Scientist: The target is a cyclic-phosphate processing Receiver domain-containing protein from Bacillales: MQRCNIFLDDVRPGPDDYIVVKTAEECILLLKTGEPVSHLSLDHDLGSKRKNGFEVILYLLENQHFPDRITIHSANAPEGKKMYQHLLEGKRTGTVPEHVKVTHRPLPLTF

The starting binder is a nanobody, numbered sequentially along its chain: EVQLVESGGGLVQPGGSLRLSCAASGFLFRNRQMYWVRQAPGKGLEWVSEIWPVGNITKYPDSVKGRFTISRDNAKNTLYLQMNSLRPEDTAVYYCAKQPMGSSPLPFDYRGQGTLVTVSS

Predicted structure:
Amino acid sequence: MQRCNIFLDDVRPGPDDYIVVKTAEECILLLKTGEPVSHLSLDHDLGSKRKNGFEVILYLLENQHFPDRITIHSANAPEGKKMYQHLLEGKRTGTVPEHVKVTHRPLPLTF
Amino acid sequence: EVQLVESGGGLVQPGGSLRLSCAASGFLFRNRQMYWVRQAPGKGLEWVSEIWPVGNITKYPDSVKGRFTISRDNAKNTLYLQMNSLRPEDTAVYYCAKQPMGSSPLPFDYRGQGTLVTVSS
Repeated sequence: MQRCNIFLDDVRPGPDDYIVVKTAEECILLLKTGEPVSHLSLDHDLGSKRKNGFEVILYLLENQHFPDRITIHSANAPEGKKMYQHLLEGKRTGTVPEHVKVTHRPLPLTF
Repeated sequence: EVQLVESGGGLVQPGGSLRLSCAASGFLFRNRQMYWVRQAPGKGLEWVSEIWPVGNITKYPDSVKGRFTISRDNAKNTLYLQMNSLRPEDTAVYYCAKQPMGSSPLPFDYRGQGTLVTVSS
């Protein structure tokens, strides 16, 4: 079974080898299917009237379904940093497994 | 170049069945949400079905739920719509669509000429 890659962003097109979801609700629905996930890359800002990417972080922590890698790619530096720090705190406390790689890397503006 | 080519339409009596196909190329089909949409004469575009690339997630509006089944064959880059118990109000040009790129305000990215389904006695 091939592991999937997920890109949560309402604006950017995402890489070709990624499943693109545009809302936190869609991302969570996909995660709930139990499909194995290699890389989850998350934006924070998903539209002014929608839940933001932090909701996905909360879902992962509550339900203990972790991808192999989580990247926070948000250009919103303060909010992206909060998402990243929340996951790092989870690693310190054991809530996020040690093998889960967590990075904060805004993507290039060009794709 | 992205291409979406629909086929399988035709004339059918009420209560009949048809299976539509859509051949996709020019993008990584297996990683995109796909849709069927339709346009009845003199009407706007109506969403008919949605299928996700994994997880067996499918969605339908109440108007077709239980009668239409969307499916995909990722190895053949082909999308299908099985239409059963057809009604005259299902008469429309049916289009295959993909998830739009970027911040497009349009909910669907369709490119083909569509395939005409006519349900008439």

Colleague: All structures and binding outcomes here are computational predictions, not experimental measurements.

Scientist: The first step is V54I/G102A. The binder's V54, in CDR2, rests against target I19 and E35, and the backbone of its G102, in CDR3, hydrogen-bonds to target K22. What happens?

Colleague: The variant is less likely to bind, by the model, so the start remains the running best. No reliable pose emerges to show which swap is responsible.

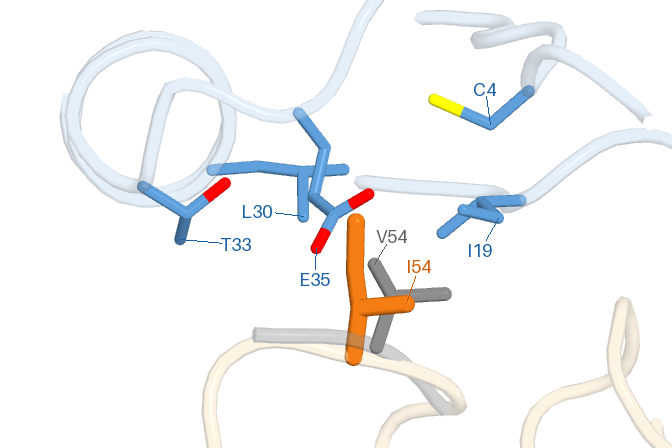
V54I, with the old side chain gray, the new one orange, and target residues including I19, L30 and E35 blue. Dashes in these pictures mark polar contacts in a single prediction; the text goes by what most predictions agree on, which may be fewer bonds.

Scientist: What about L28T/W52L? In CDR1, L28 touches target D16 and D17; in CDR2, W52 covers target V21, E26 and L30.

Colleague: The model makes binding less likely and cannot place the binder with confidence. Losing tryptophan's broad ring may matter, but the swaps aren't separated.

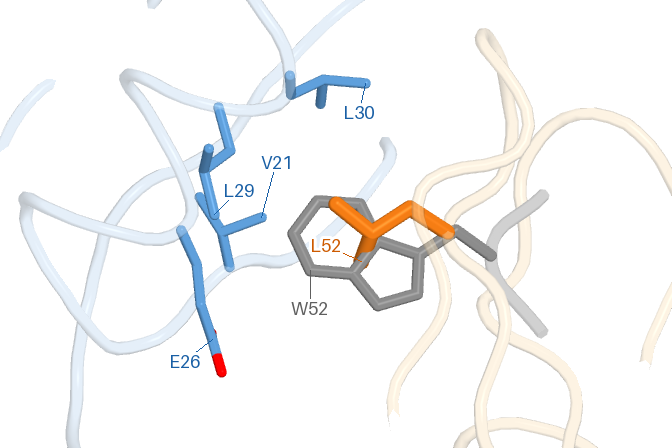
W52L beside target V21, E26, L29 and L30.

Scientist: And R30N, at a CDR1 arginine with no lasting target contact?

Colleague: Binding is predicted to be less likely, so the start stays. The pose is uncertain, and the contacts don't explain the loss.

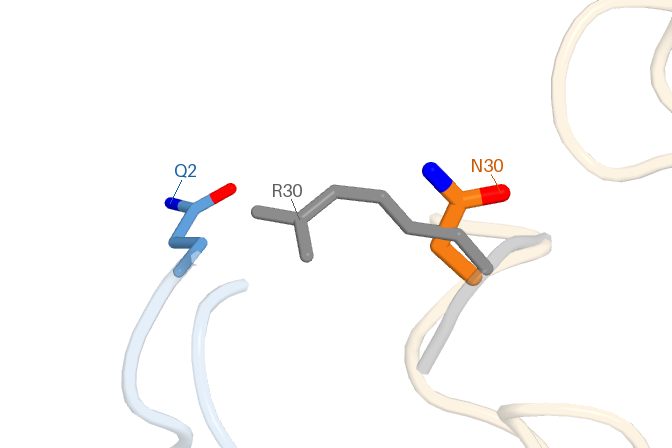
R30N, laid onto the earlier design's pose, near target Q2.

Scientist: Q33F changes a CDR1 glutamine that hydrogen-bonds to the backbone of target V20. How does it fare?

Colleague: It is more likely to bind, by the model, and becomes the running best. F33 lies against target V21, while binder W52 leaves that valine and binder I57 leaves target L29. Covering a nonpolar strand residue with a ring is plausibly worth more than the old hydrogen bond.

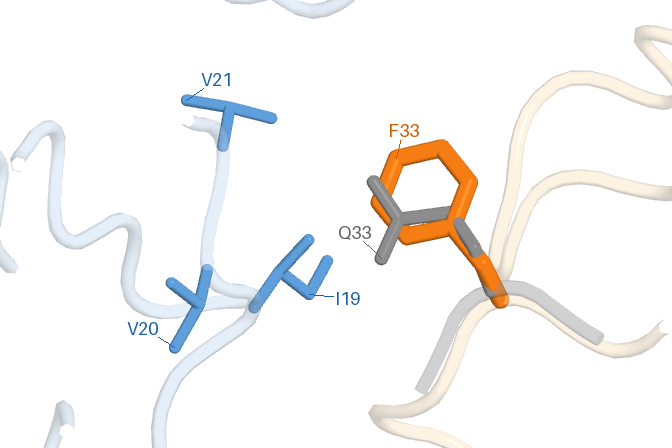
Q33F with target I19, V20 and V21.

Scientist: On that design, L28K/Q99I? L28 sits against target D16 and D17, and Q99, in CDR3, hydrogen-bonds to target V20's backbone.

Colleague: The model finds this far less likely to bind and gives no dependable pose. Isoleucine cannot make glutamine's side-chain hydrogen bond, which may contribute, though the lysine could also hurt.

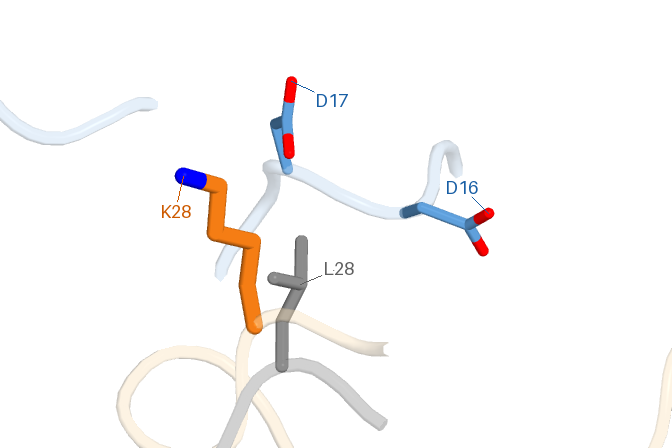
L28K near target D16 and D17.

Scientist: Take N31Q/S103A. In CDR1, N31 bonds to the backbone of target D16 and D17 and touches Y18; in CDR3, S103 grazes target V11.

Colleague: Binding becomes much less likely in the prediction, with no trustworthy placement. Glutamine's extra carbon might push the amide out of register with the target backbone, but that swap isn't isolated.

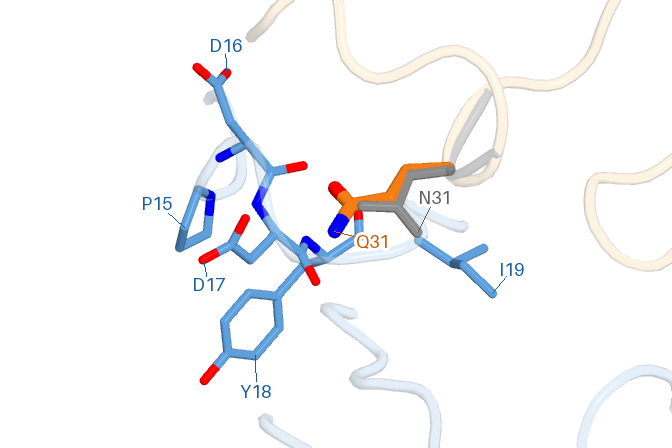
N31Q, overlaid on the earlier design's pose, with target P15 through I19.

Scientist: What of W52L/S104G? W52 now covers target E26, L29 and L30, while S104, in CDR3, has no regular partner.

Colleague: This pair is less likely to bind, by the model. L52 keeps only target L30, and G104 stays free. Binder R30 and F33 gain contacts with target Q2 and E26 respectively, but CDR1 loses contacts with target D16, and binder E50 nears the like-charged target E26. Both variants carrying W52L fall back, suggesting that leucine covers this helix too sparsely.

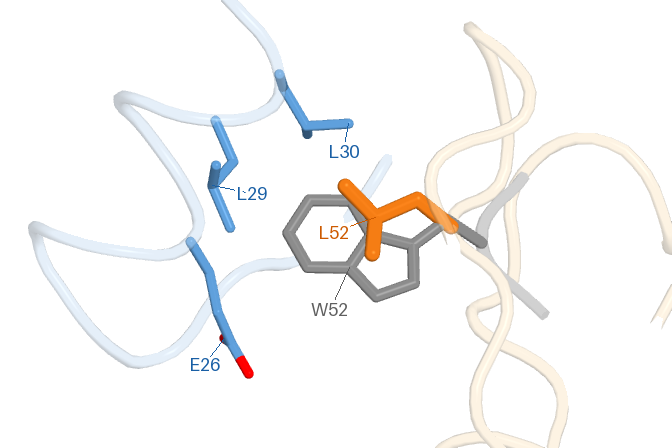
W52L against target E26, L29 and L30.

Scientist: And L28Y/S103M? L28 contacts target D16 and D17, and S103 just brushes target V11.

Colleague: The model rates it more likely to bind, and both swaps join F33 in the running best. Y28 touches the same aspartates, and M103 forms a backbone-to-backbone hydrogen bond with target V11. Binder P100 gains a backbone bond to target K22, and binder M101 settles against target P13 and V20, although target D16 loses a hydrogen bond from binder N31 and a salt bridge with binder R32. CDR3 may be better seated, but neither swap can take sole credit.

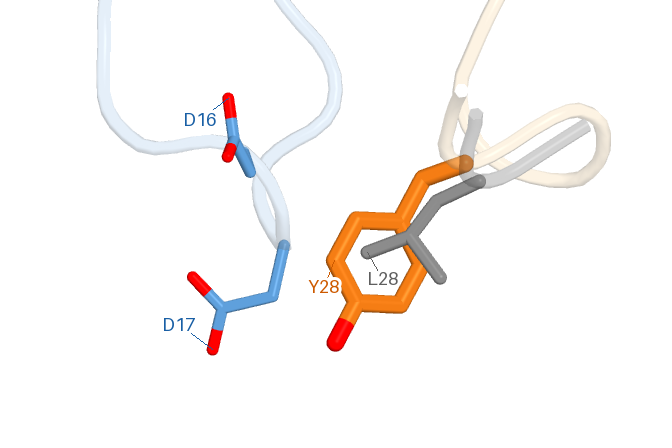
L28Y beside target D16 and D17.

Scientist: Next is P100A/M103R, in CDR3. Their backbones bond to target K22 and V11, respectively.

Colleague: Binding is more likely, by the model, making this the running best. A100 and R103 keep those same bonds, so the contacts don't account for the gain or show which swap supplies it.

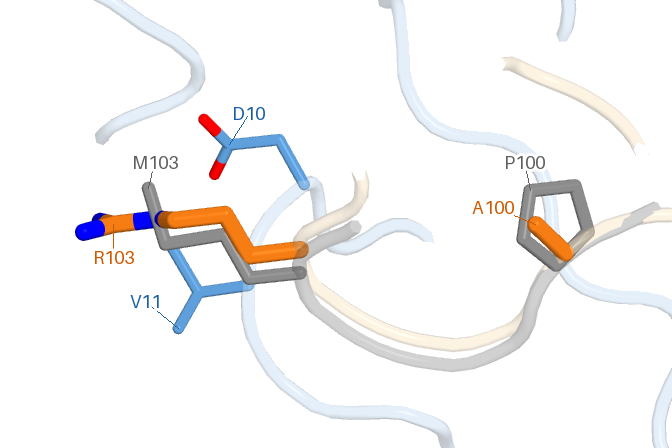
M103R and P100A, with target D10 and V11.

Scientist: How about Y28H, where the tyrosine now leans on target D16?

Colleague: The predicted chance of binding is about the same, and Y28 stays. Histidine also touches target D16, so either ring seems adequate.

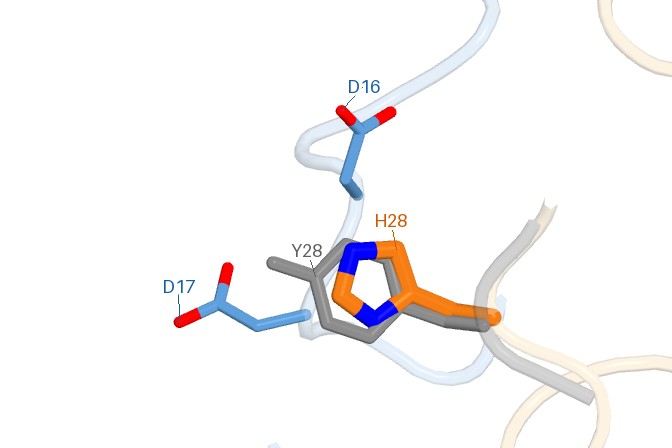
Y28H near target D16 and D17.

Scientist: And R30I? The arginine only skims target Q2.

Colleague: The model sees essentially no change, so R30 remains. I30 makes no persistent contact, suggesting that the arginine's light touch adds little in this design.

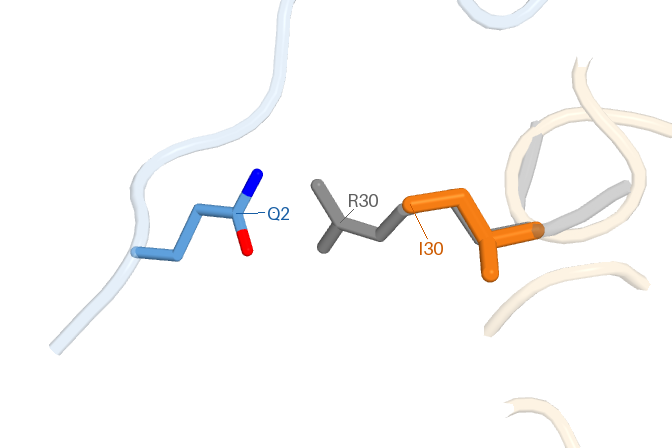
R30I with target Q2.

Scientist: Consider R32L/R103H. R32, in CDR1, hydrogen-bonds to the backbone of target D16 and Y18; R103 pairs its backbone with target V11's.

Colleague: That is far less likely to bind, by the model. L32 has no stable contact, and H103 merely grazes target D10 and V11, though binder N31 picks up packing against target D17. Losing hydrogen bonds from both loops probably explains the drop.

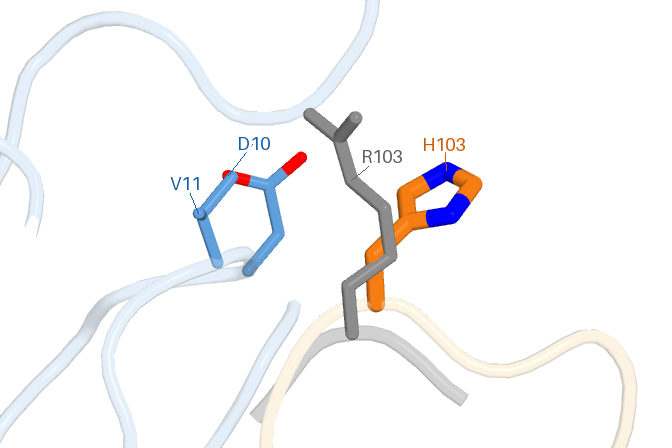
R103H beside target D10 and V11.

Scientist: What does F33M/P53F do? F33 lies on target V21, and P53, in CDR2, on target I19.

Colleague: It makes binding much less likely, the model says. M33 hardly reaches target E26. F53 spreads over target I19, V21 and L30, while binder V54 loses target I19. The new ring may crowd its neighbors without making up for the one removed.

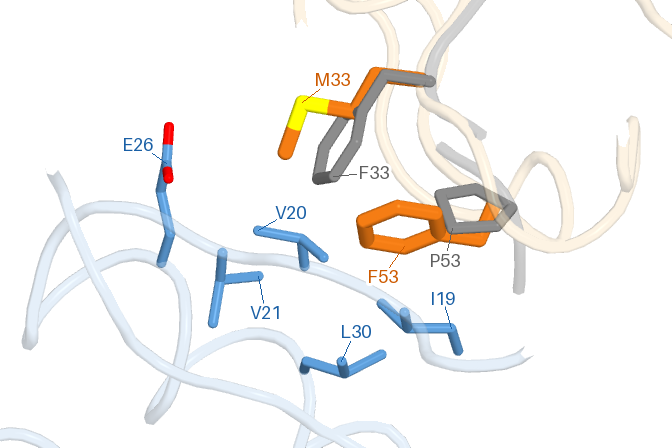
P53F and F33M among target I19, V21, E26 and L30.

Scientist: And N31M alone? N31 bonds to target D17's backbone and rests against target Y18 and I19.

Colleague: By the model, it is far less likely to bind. M31 simply touches target D17. Binder R103 trades its backbone bond to target V11 for packing there and a salt bridge with target D10. Methionine lacks a side-chain amide, so the lost bond at position 31 is a likely cause.

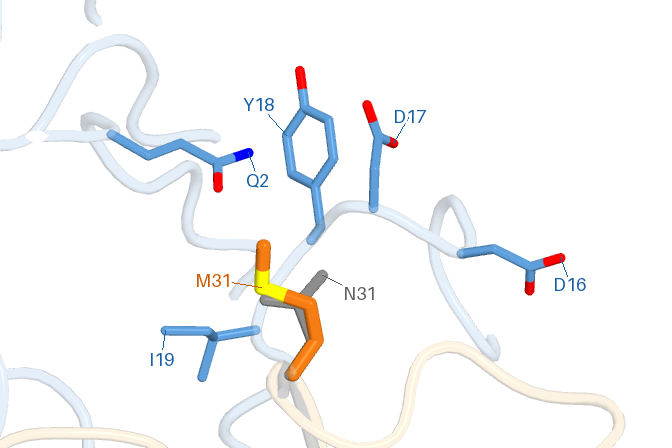
N31M with target D16, D17, Y18 and I19.

Scientist: Then Y28G/R32H? Y28 touches target D16, and R32 bonds to the backbone of target D16 and Y18.

Colleague: The modelled likelihood of binding falls sharply. Neither new residue holds a contact, and binder N31 loses its bond to target D17. CDR1 appears to loosen, perhaps through glycine's flexibility, histidine's shorter reach, or both.

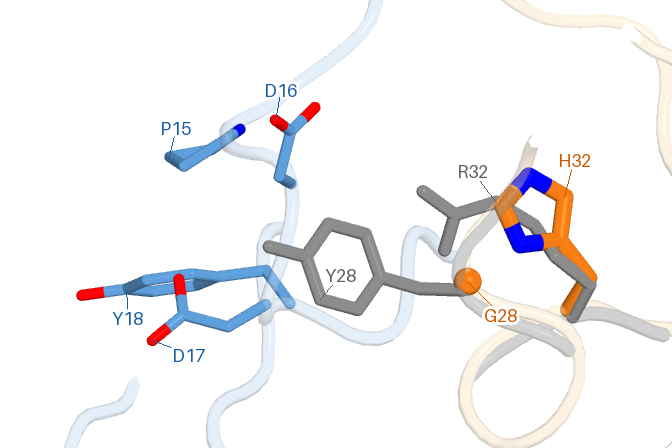
R32H and Y28G near target P15 through Y18.

Scientist: What about R30Q/Q99R? R30 lightly brushes target Q2, and Q99 bonds to target V20's backbone.

Colleague: This variant is predicted to be much less likely to bind. Q30 has no steady partner, and R99 forms a salt bridge with target E26. The pose shifts: binder N31 leaves target Y18, and binder R32 loses its bonds to the target backbone. The new charge pair may pull the binder out of alignment.

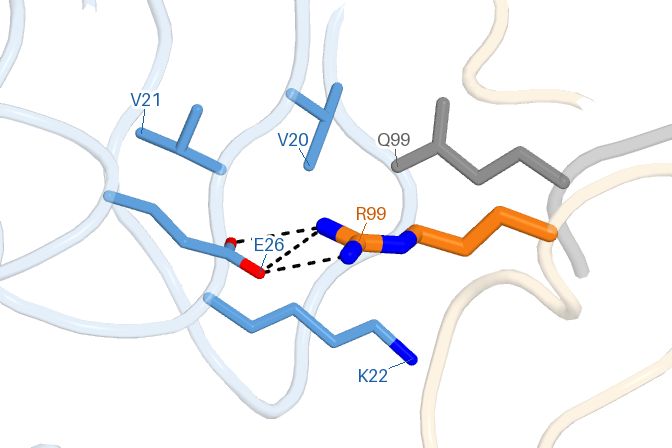
Q99R with target V20, V21, K22 and E26.

Scientist: And G55N, in CDR2? The glycine makes only glancing contact with target T33 and E35.

Colleague: It is about as likely to bind, by the model, so G55 stays. N55 hydrogen-bonds to target T33 and nestles against it, and binder V54 gains target G34, but binder P53 and V54 both leave target I19. The gains and losses may cancel.

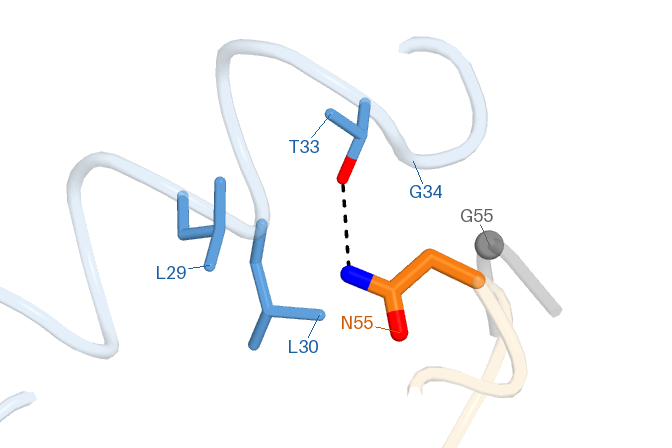
G55N beside target L29, L30, T33 and G34.

Scientist: How does F33V/P53L fare? F33 covers target V21, and P53 meets target I19.

Colleague: Binding is far less likely, by the model, and no convincing pose emerges. As with F33M/P53F, the ring, the proline or both may be needed for the fit.

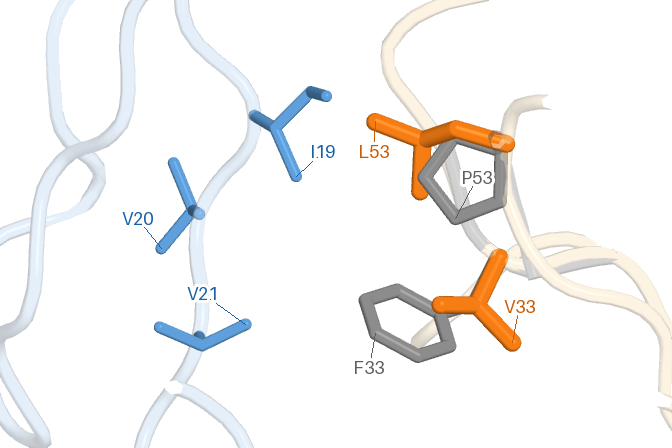
P53L and F33V, laid onto the earlier design's pose, with target I19, V20 and V21.

Scientist: Which design ranks highest overall?

Colleague: The one carrying L28Y/Q33F/P100A/S103R, which by the model is far more likely to bind than the start and has a confidently predicted interface: EVQLVESGGGLVQPGGSLRLSCAASGFYFRNRFMYWVRQAPGKGLEWVSEIWPVGNITKYPDSVKGRFTISRDNAKNTLYLQMNSLRPEDTAVYYCAKQAMGRSPLPFDYRGQGTLVTVSS

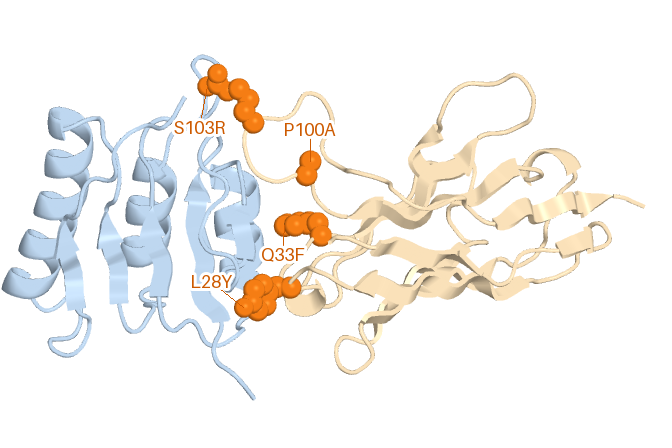
The whole final complex, target pale blue and binder pale orange, with side chains that differ from the start as orange spheres.

Scientist: So what does this target want from a binder?

Colleague: The predictions favor hydrogen bonds to its exposed backbone, with nonpolar packing alongside. The polar anchors are a short amide at binder 31 for target D17, a long arginine at 32 for target D16 and Y18, and a glutamine at 99 for target V20. CDR3 adds bonds from its own backbone, at A100 and G102 to target K22 and at R103 to target V11.

For packing, they favor binder F33 on target V21, the broad W52 across the target helix, compact P53 and V54 on target I19, and M101 on target P13 and V20. Tyrosine or histidine serves at binder 28, and isoleucine at 30 or asparagine at 55 changes little.

They disfavor replacing the polar anchors, even when a salt bridge appears, as well as shrinking W52 or exchanging the F33 and P53 pair. Single swaps support N31 and F33 directly; the other core preferences rest on paired swaps or modelled contacts and are less certain.